# A nanobody interface on SepF

## The starting design

The target is the cell division protein SepF from Lentzea flaviverrucosa, possibly a single domain of it, and the binder is a nanobody. Nothing here is measured: the structures are predicted, and every effect on binding is a model's judgment of the predicted interface.

Target sequence: MRLDDTAKFQPTAYRDLRSLGETYRDGQPVLLDLTDTSDADAKRFVDVSAGLVFHARGSMDKVSSRVFILTPPLKNPKQRDLG

Starting nanobody: QVQLQESGGGLVQAGGSLTLSCAVSGLTSGILIVGWFRQAPGKEREFVAAIIPIVGITYYTDSVKGRFTISRDNAKNTVFLQMNSLKPEDTAVYYCAAKLYSPGFDYRNEGKYAYWGQGTQVTVSS

This is the structural model for those sequences.
């Protein structure tokens, strides 16, 4: 396994968000990279992704201006990193 | 699980340069964050720099900005800290640390990092 083997998605169309959603539903965190996405498409992809995360009760964090990490909910809340 | 091994520490004159390496093994699924921390004698360990290797996004503490560069070679599973314009106050044991990304991402908090290397000594003489 390499440092870059994590599920990174650079969508260009709504269809690409389907596989992102499937990976997310399988319990894997996903990285959404919109660096090369138009402003209009980026907003739409963020909105769809936020809806997915909201429905799944997960988290969506912005790690840079155009890069987001979508984290699935913890299977056991006691294992959540509460520092 | 994730294992980290630092190398590249040593003695260098003020104004000099060193490159530290952190070999990463035991990778698992998830998004890895790799950071460098340092501990000078008699001081608390402090954050230096961090990277999200999959996208190359980097973070630095103010005192090293412009002098230190964190980078990675994903094919070699290695993270680097290039330290230029070294000062005596940079003298410390440098630790490579890693965590899997979690909500509320806090790259500065050493308590959130689950995996640690053994440390490598950097000594900057005046």
């Amino acid at each position: 396994m390499r440092l870059d083997d994590t599920a990174k998605f650079q969508p260009t169309a709504y269809r690409d968000l389907r596989s992102l959603g499937e990976t997310y539903r399988d319990g894997q965190p996903v990285l959404l990279d919109l660096t090369d996405t138009s402003d209009a498409d980026a907003k739409r992809f963020v909105d769809v992704s936020a809806g997915l995360v909201f429905h799944a009760r997960g988290s969506m964090d912005k790690v840079s201006s155009r890069v987001f990490i979508l984290t699935p909910p913890l299977k056991n809340p006691k294992q959540r990193d509460l520092g | 699980q994730v294992q980290l091994q630092e190398s590249g520490g040593g003695l260098v004159q003020a104004g000099g340069s060193l490159t530290l390496s952190c070999a990463v093994s035991g990778l698992t699924s998830g998004i890895l964050i790799v950071g460098w921390f340092r501990q000078a004698p008699g001081k608390e360990r402090e954050f230096v720099a961090a990277i999200i290797p999959i996208v190359g996004i980097t973070y630095y503490t103010d005192s090293v900005k412009g002098r230190f560069t964190i980078s990675r070679d994903n094919a070699k599973n290695t993270v680097f800290l290039q330290m230029n314009s070294l000062k005596p106050e940079d003298t410390a044991v440098y630790y490579c640390a890693a965590k899997l990304y979690s909500p509320g991402f806090d790259y500065r908090n050493e308590g959130k990092y689950a995996y640690w290397g053994q440390g490598t000594q950097v000594t900057v003489s005046s």

Residues are numbered sequentially along each chain, not by an antibody scheme. The nanobody covers the target's N-terminal loop and a neighbouring face of strands. Binder V24, L27, P53, N74 and N77 gather around target L3, while I54 lies against target D4, T6 and K8. On the strands, binder V55 meets target L31, I52 meets V63 and I57 meets V67. From CDR3, Y101 reaches target D61, V63 and I69, and P103 touches target S59 and T71.

Each round mutates the best design so far, called the template, and is compared with it.

## CDR1 and CDR2 at the N-terminal loop

Round 1 makes I54F, replacing the CDR2 isoleucine that lies against target D4, T6 and K8. By the model, the variant is much less likely to bind. It cannot be placed on the target with confidence, perhaps because a rigid aromatic ring is too bulky for this spot.

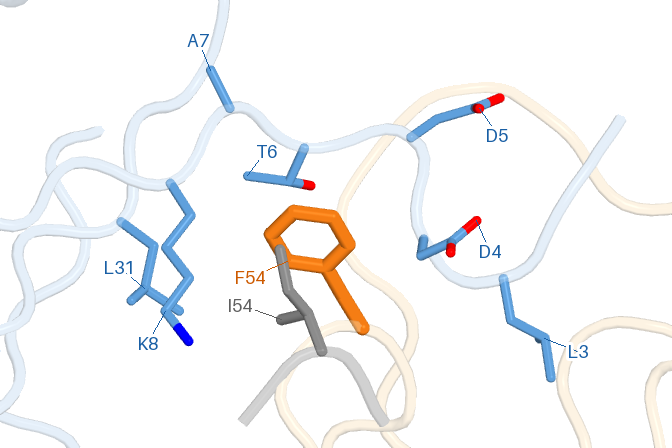
I54F is shown near target D4, T6 and K8, with the old side chain in gray, the new one in orange and target residues in blue. Dashes in these pictures mark polar contacts in a single prediction; the text follows the consensus of the predictions, so the two can differ.

Round 2 combines G30N+I31H+S102K. Binder G30 hydrogen-bonds to target T6 through its backbone, I31 touches target T6 and I69, and S102 only grazes the target. Binding becomes far less likely in the prediction, and no reliable pose emerges. A polar histidine may suit the surface of I69 poorly, but the mutations cannot be separated.

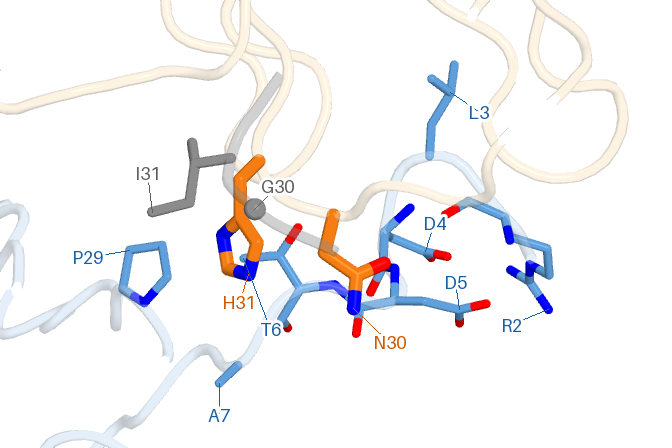
I31H and G30N are shown near target L3, T6 and P29, with the variant laid onto the earlier design's pose.

Round 3 tests G30R alone, at the glycine whose backbone bonds to target T6. The model finds this design more likely to bind, and it becomes the template. The arginine makes no consistent contact, but CDR1 shifts: binder T28 gains hydrogen bonds to the backbone of target M1 and R2 and touches L3, while binder L27 loses R2 and L3, and I31 loses T6. Any benefit seems indirect, perhaps from restraining a flexible loop.

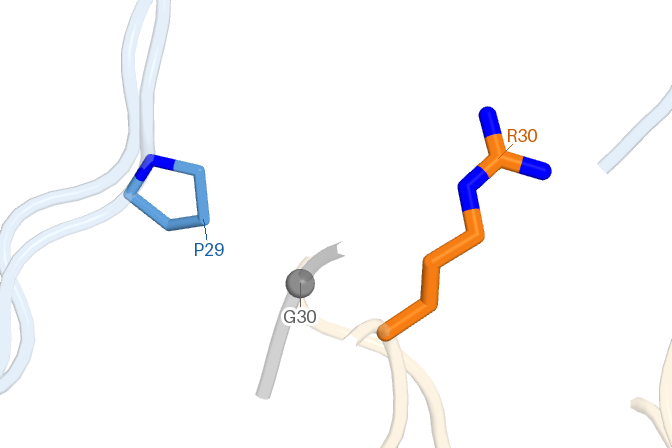
G30R is shown beside target P29.

## The strand face and binder position 101

Round 4 introduces I52K+I57Y+S102E. The two isoleucines rest on target V63 and V67, respectively, and S102 brushes target D61 and T71. This variant is much less likely to bind, by the model, and its placement is uncertain. Lysine against a valine and glutamate near an aspartate are both plausible liabilities.

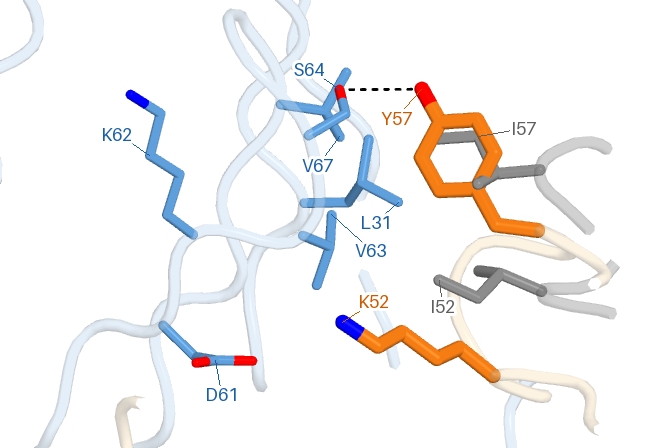
I57Y and I52K are shown near target V63, S64 and V67.

Round 5 makes T28N+I33L+Y101F. Binder T28 bonds to the backbone of target M1 and R2, and I33 has no regular contact. In this template, Y101 sits against target T6, P29 and I69 and hydrogen-bonds to T6. The model rates the variant far more likely to bind, so all three mutations are carried forward. F101 keeps the same neighbours without the hydrogen bond, N28 only skims target M1, and L33 stays off the target. Binder V24 and L27 regain target L3. A nonpolar ring may suit P29 and I69 better, though no single mutation can be credited.

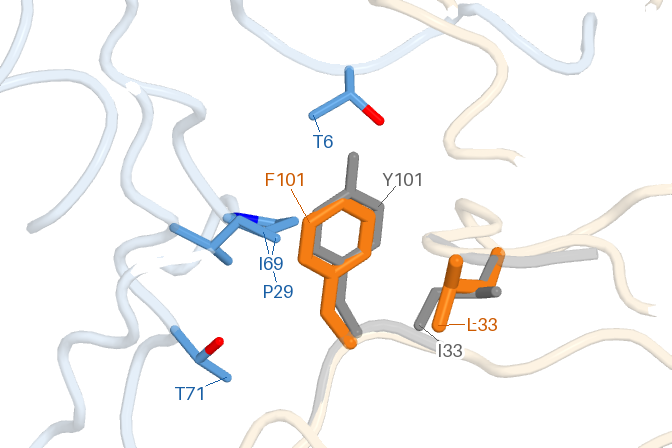
Y101F and I33L are shown with target T6, P29, I69 and T71.

In round 6, I57G removes the side chain that covers target V67. The design is less likely to bind in the model. Glycine makes no lasting contact, which suggests that nonpolar cover of V67 is useful, although added loop flexibility could also matter.

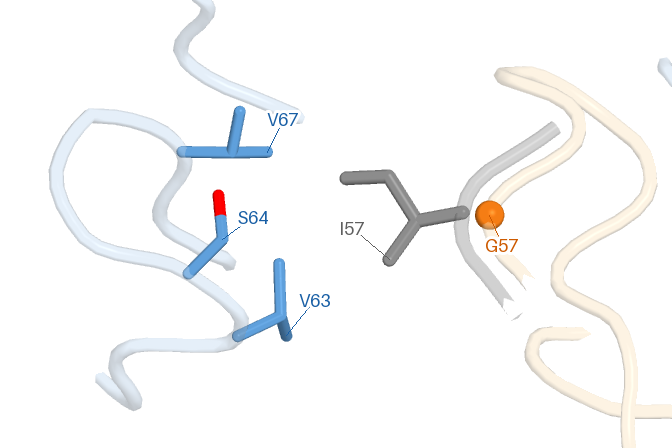
I57G is shown near target V63, S64 and V67.

Round 7 pairs I52L+F101I, changing the residue on target V63 and the ring against target T6, P29 and I69. Binding is predicted to be more likely, and this design is the new template. L52 still meets V63, while I101 keeps the ring's partners and adds target T71. Binder I54 trades target D4 for L31, and F105 loses a backbone hydrogen bond to target D61. Both mutations preserve nonpolar character, so the gain probably reflects a better fit of one or both.

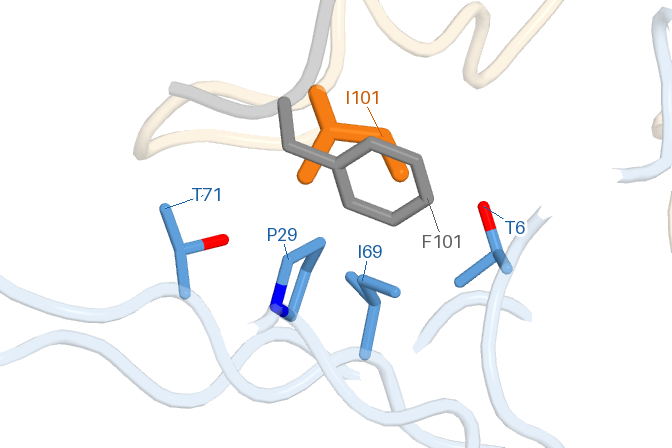
F101I is shown among target T6, P29, I69 and T71.

Round 8 tries I101H at the isoleucine touching target T6, P29, I69 and T71. The model judges the result much less likely to bind. Histidine hydrogen-bonds to T6 and stays against P29 and I69, but loses T71. Binder R30 gains a salt bridge with target D5, while L27 lets go of target M1, R2 and L3. The new polar bonds apparently do not make up for a polar ring in a largely nonpolar site and the loss of L27's grip.

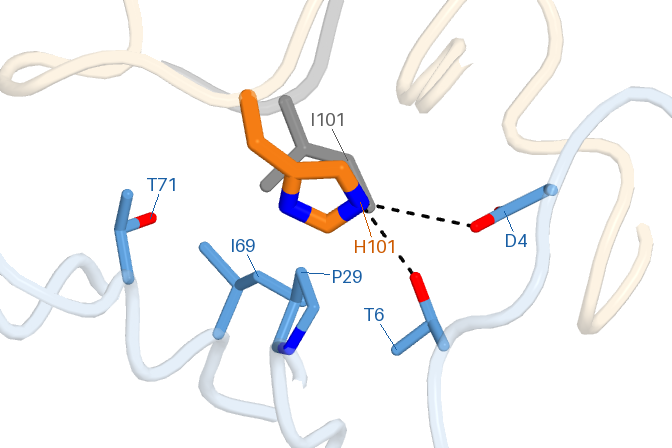
I101H is shown with target T6, P29, I69 and T71.

## The CDR1 contact with the target's first residues

Round 9 combines L27F+L52W+S102T. Binder L27 lies along target M1, R2 and L3, L52 meets target V63, and S102 is at the edge of the contact. The variant is far less likely to bind, according to the model, which finds no dependable pose. Either aromatic residue could crowd a site that accommodates leucine.

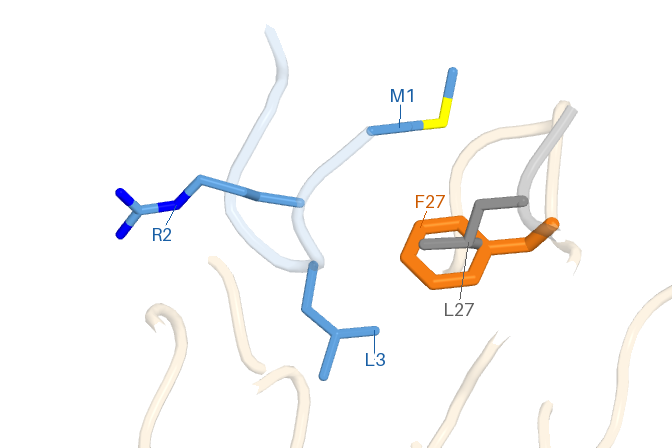
L27F is shown beside target M1, R2 and L3.

Round 10 makes L27E+R30Y+P103L. Besides L27 on the target's first residues, this alters P103, against target S59, and R30, which in this template touches target D5, T6 and P29 and bonds to the D5 backbone. The predicted likelihood of binding falls sharply, and the complex is poorly defined. Putting a charge beside target L3, removing the arginine or freeing CDR3 from its proline could each contribute.

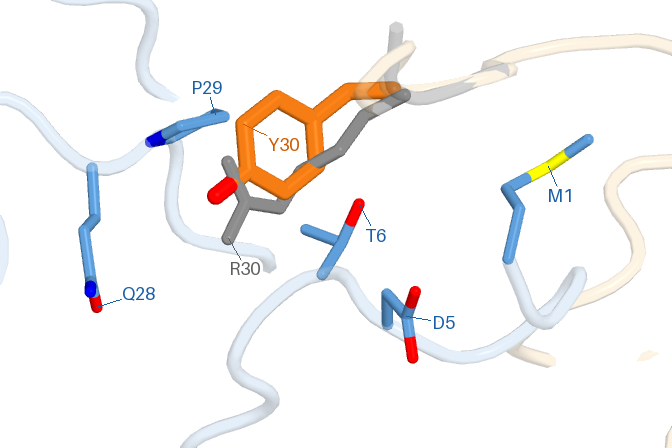
R30Y is shown near target D5, T6 and P29.

Round 11 tests L27K+I54V+I101L. Binder L27 covers target M1 to L3, I54 touches target T6 and L31, and I101 spans target T6, P29, I69 and T71. By the model, binding is much less likely. K27 makes no stable contact, V54 touches D4 and T6 but not L31, and L101 keeps only P29 and I69. Binder R30 also loses its bond to target D5. The loss is plausibly shared among these thinner contacts.

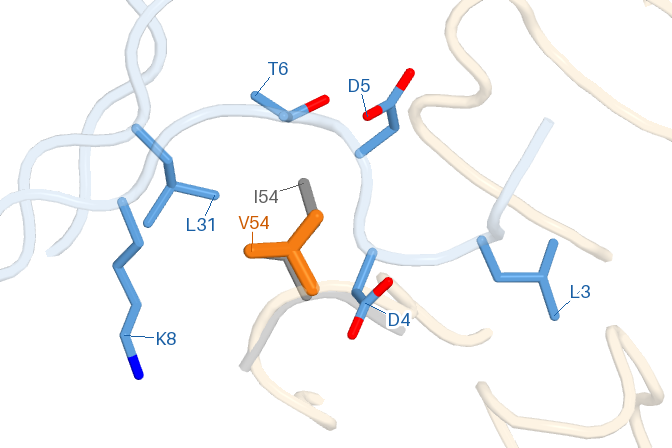
I54V is shown near target D4, T6 and L31.

## The strand from target D61 to V63

Round 12 introduces Y59V+S102Y+F105A. Binder Y59 hydrogen-bonds to the backbone of target V63, F105 lies over target D61 and V63, and S102 makes only glancing contact. The model considers this design far less likely to bind and cannot settle on a pose. Valine has no hydroxyl to offer and alanine covers little surface, so the hold on this strand may weaken.

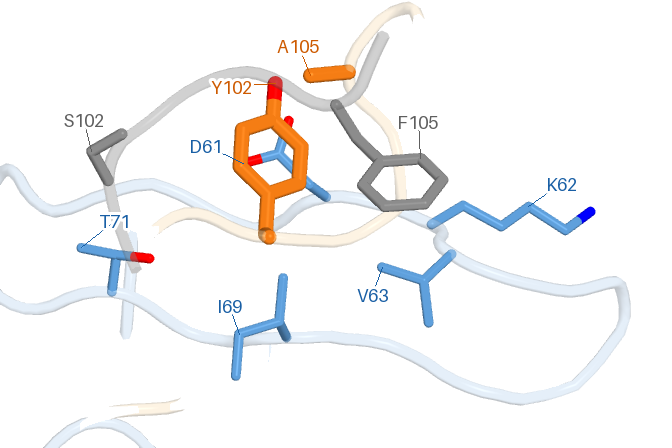
S102Y and F105A are shown near target D61, V63 and T71, with the variant laid onto the earlier design's pose.

Round 13 makes P53D+P103K+F105L, replacing the prolines against target L3 and S59 and the ring over target D61 and V63. The outcome is a design much less likely to bind in the model, with no trustworthy placement. Aspartate is a poor partner for leucine, and losing the prolines may loosen both loops, but the cause is unresolved.

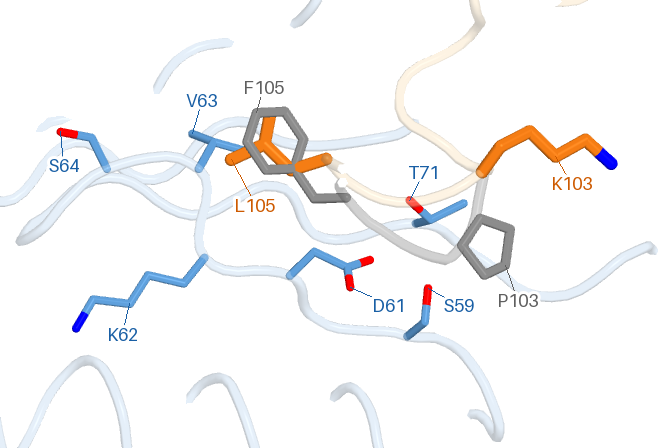
F105L and P103K are shown near target S59, D61 and V63, with the variant laid onto the earlier design's pose.

Round 14 combines L32D+I54T+Y59V. Binder L32 touches target I69, I54 meets target T6 and L31, and Y59 bonds to the target V63 backbone. Predicted binding becomes far less likely, and the pose is unreliable. A likely explanation is that polar groups now face nonpolar I69 and L31 while the tyrosine's hydrogen bond is removed.

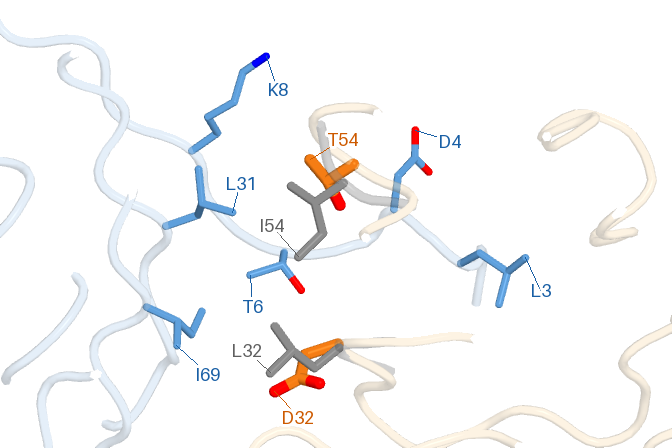
I54T and L32D are shown near target T6, L31 and I69, with the variant laid onto the earlier design's pose.

## CDR2 and its neighbouring contacts

Round 15 pairs P53L+I57T, at the residues touching target L3 and V67, respectively. The model makes this variant much less likely to bind. L53 still reaches L3, but T57 leaves V67 and merely brushes target S64. Binder L27 loses target M1, and R30 loses T6 and its bond to D5. Uncovering V67 fits the result with I57G, though the loss of proline may add to the effect.

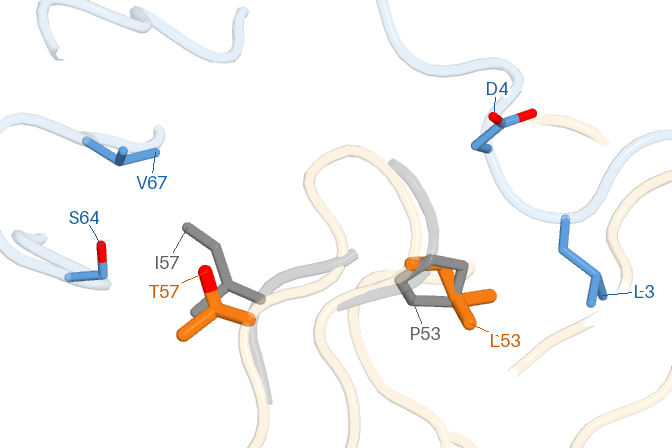
P53L and I57T are shown with target L3, S64 and V67.

Round 16 tests L27W+L52V, changing the leucines on target M1 to L3 and on target V63. Binding is far less likely, by the model. W27 has no persistent contact, V52 scarcely reaches target L31 and V63, and binder V24 loses target L3. Tryptophan may be too large for its site and valine too short for its own.

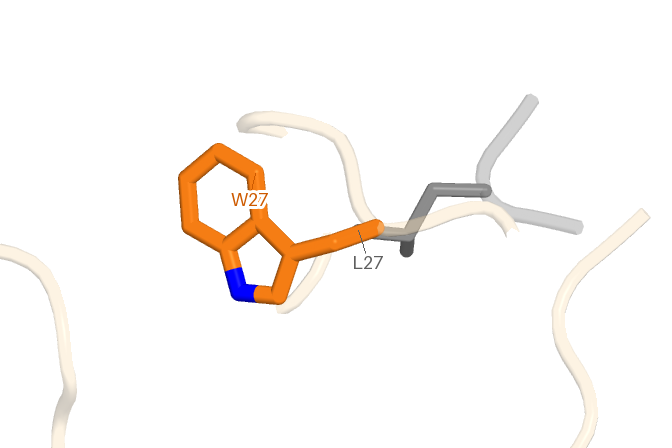
L27W is shown with the old binder laid onto the new pose, and no target residue is close enough to be drawn.

Round 17 makes I54S alone, at the isoleucine between target T6 and L31. The model calls the variant less likely to bind. Serine only grazes its surroundings, binder V55 loses target L31, and N77 loses its bond to the target M1 backbone. Together with I54F, this suggests that the site prefers a nonpolar side chain of intermediate size.

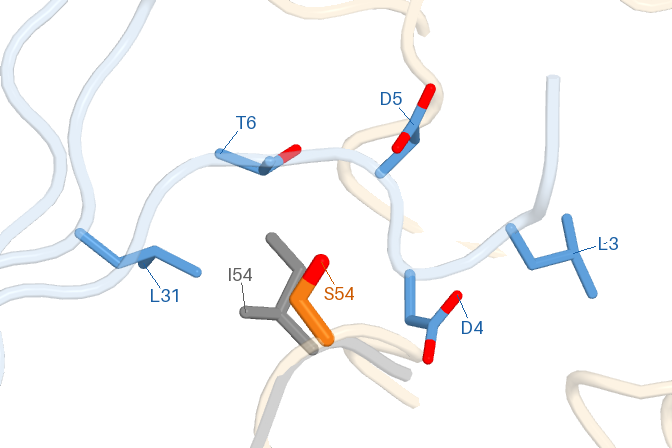
I54S is shown near target D4, T6 and L31.

Round 18 combines P53H+F105G, replacing the proline against target L3 and the phenylalanine over target D61 and V63. This design is predicted to be much less likely to bind, and the model cannot position it with confidence. Glycine offers no cover for V63 and histidine may fit poorly beside L3, but neither is tested alone.

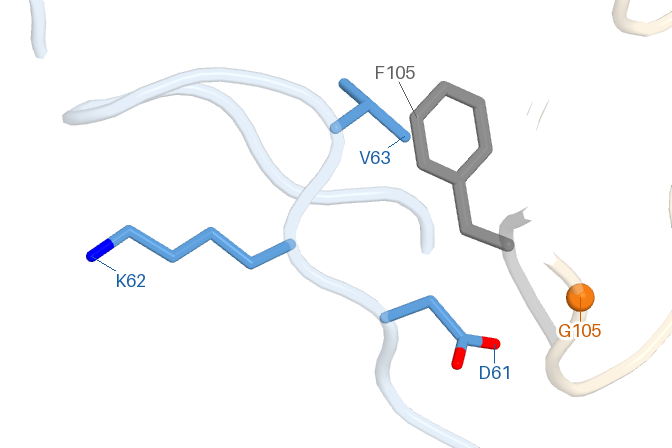
F105G is shown near target D61, K62 and V63, with the variant laid onto the earlier design's pose.

## What SepF asks of a binder

The best design is the template from round 7, carrying T28N+G30R+I33L+I52L+Y101I. By the model, it is far more likely to bind than the starting nanobody, and its interface is predicted with confidence.

Final nanobody: QVQLQESGGGLVQAGGSLTLSCAVSGLNSRILLVGWFRQAPGKEREFVAAILPIVGITYYTDSVKGRFTISRDNAKNTVFLQMNSLKPEDTAVYYCAAKLISPGFDYRNEGKYAYWGQGTQVTVSS

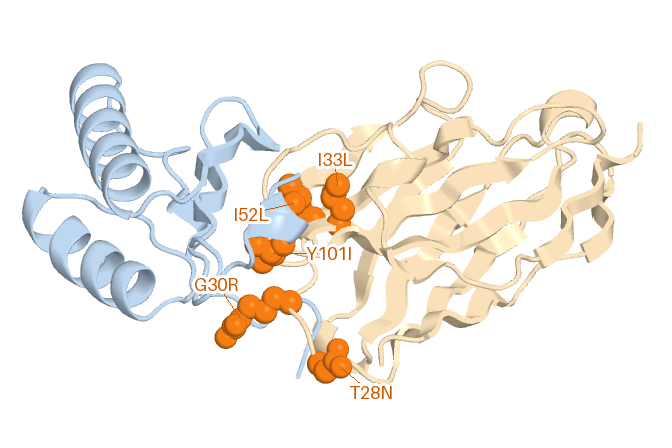
The whole final complex is shown with the target in pale blue, the binder in pale orange and the side chains that differ from the start as orange spheres.

The predictions favor nonpolar cover of both the N-terminal loop and the strands. Target L3 is enclosed by binder V24, L27, I31 and P53, with N77 bonding to the nearby target backbone. Binder position 101 favors a nonpolar residue against target T6, P29, I69 and T71, with isoleucine in the best design. Position 54 favors a medium aliphatic side chain between target T6 and L31, and position 57 one that reaches target V67. Arginine is preferred to glycine at binder position 30, where it ultimately lies against target D5, T6 and P29.

The predictions also support keeping binder L32 on target I69, L52 and F105 on V63, Y59 bonded to the V63 backbone and P103 on S59, although this evidence comes only from combined mutations. They disfavor shrinking the aliphatic contacts, replacing them with bulky rings at binder positions 27, 52 or 54, and placing polar or charged groups on the nonpolar patches, even where a new hydrogen bond forms.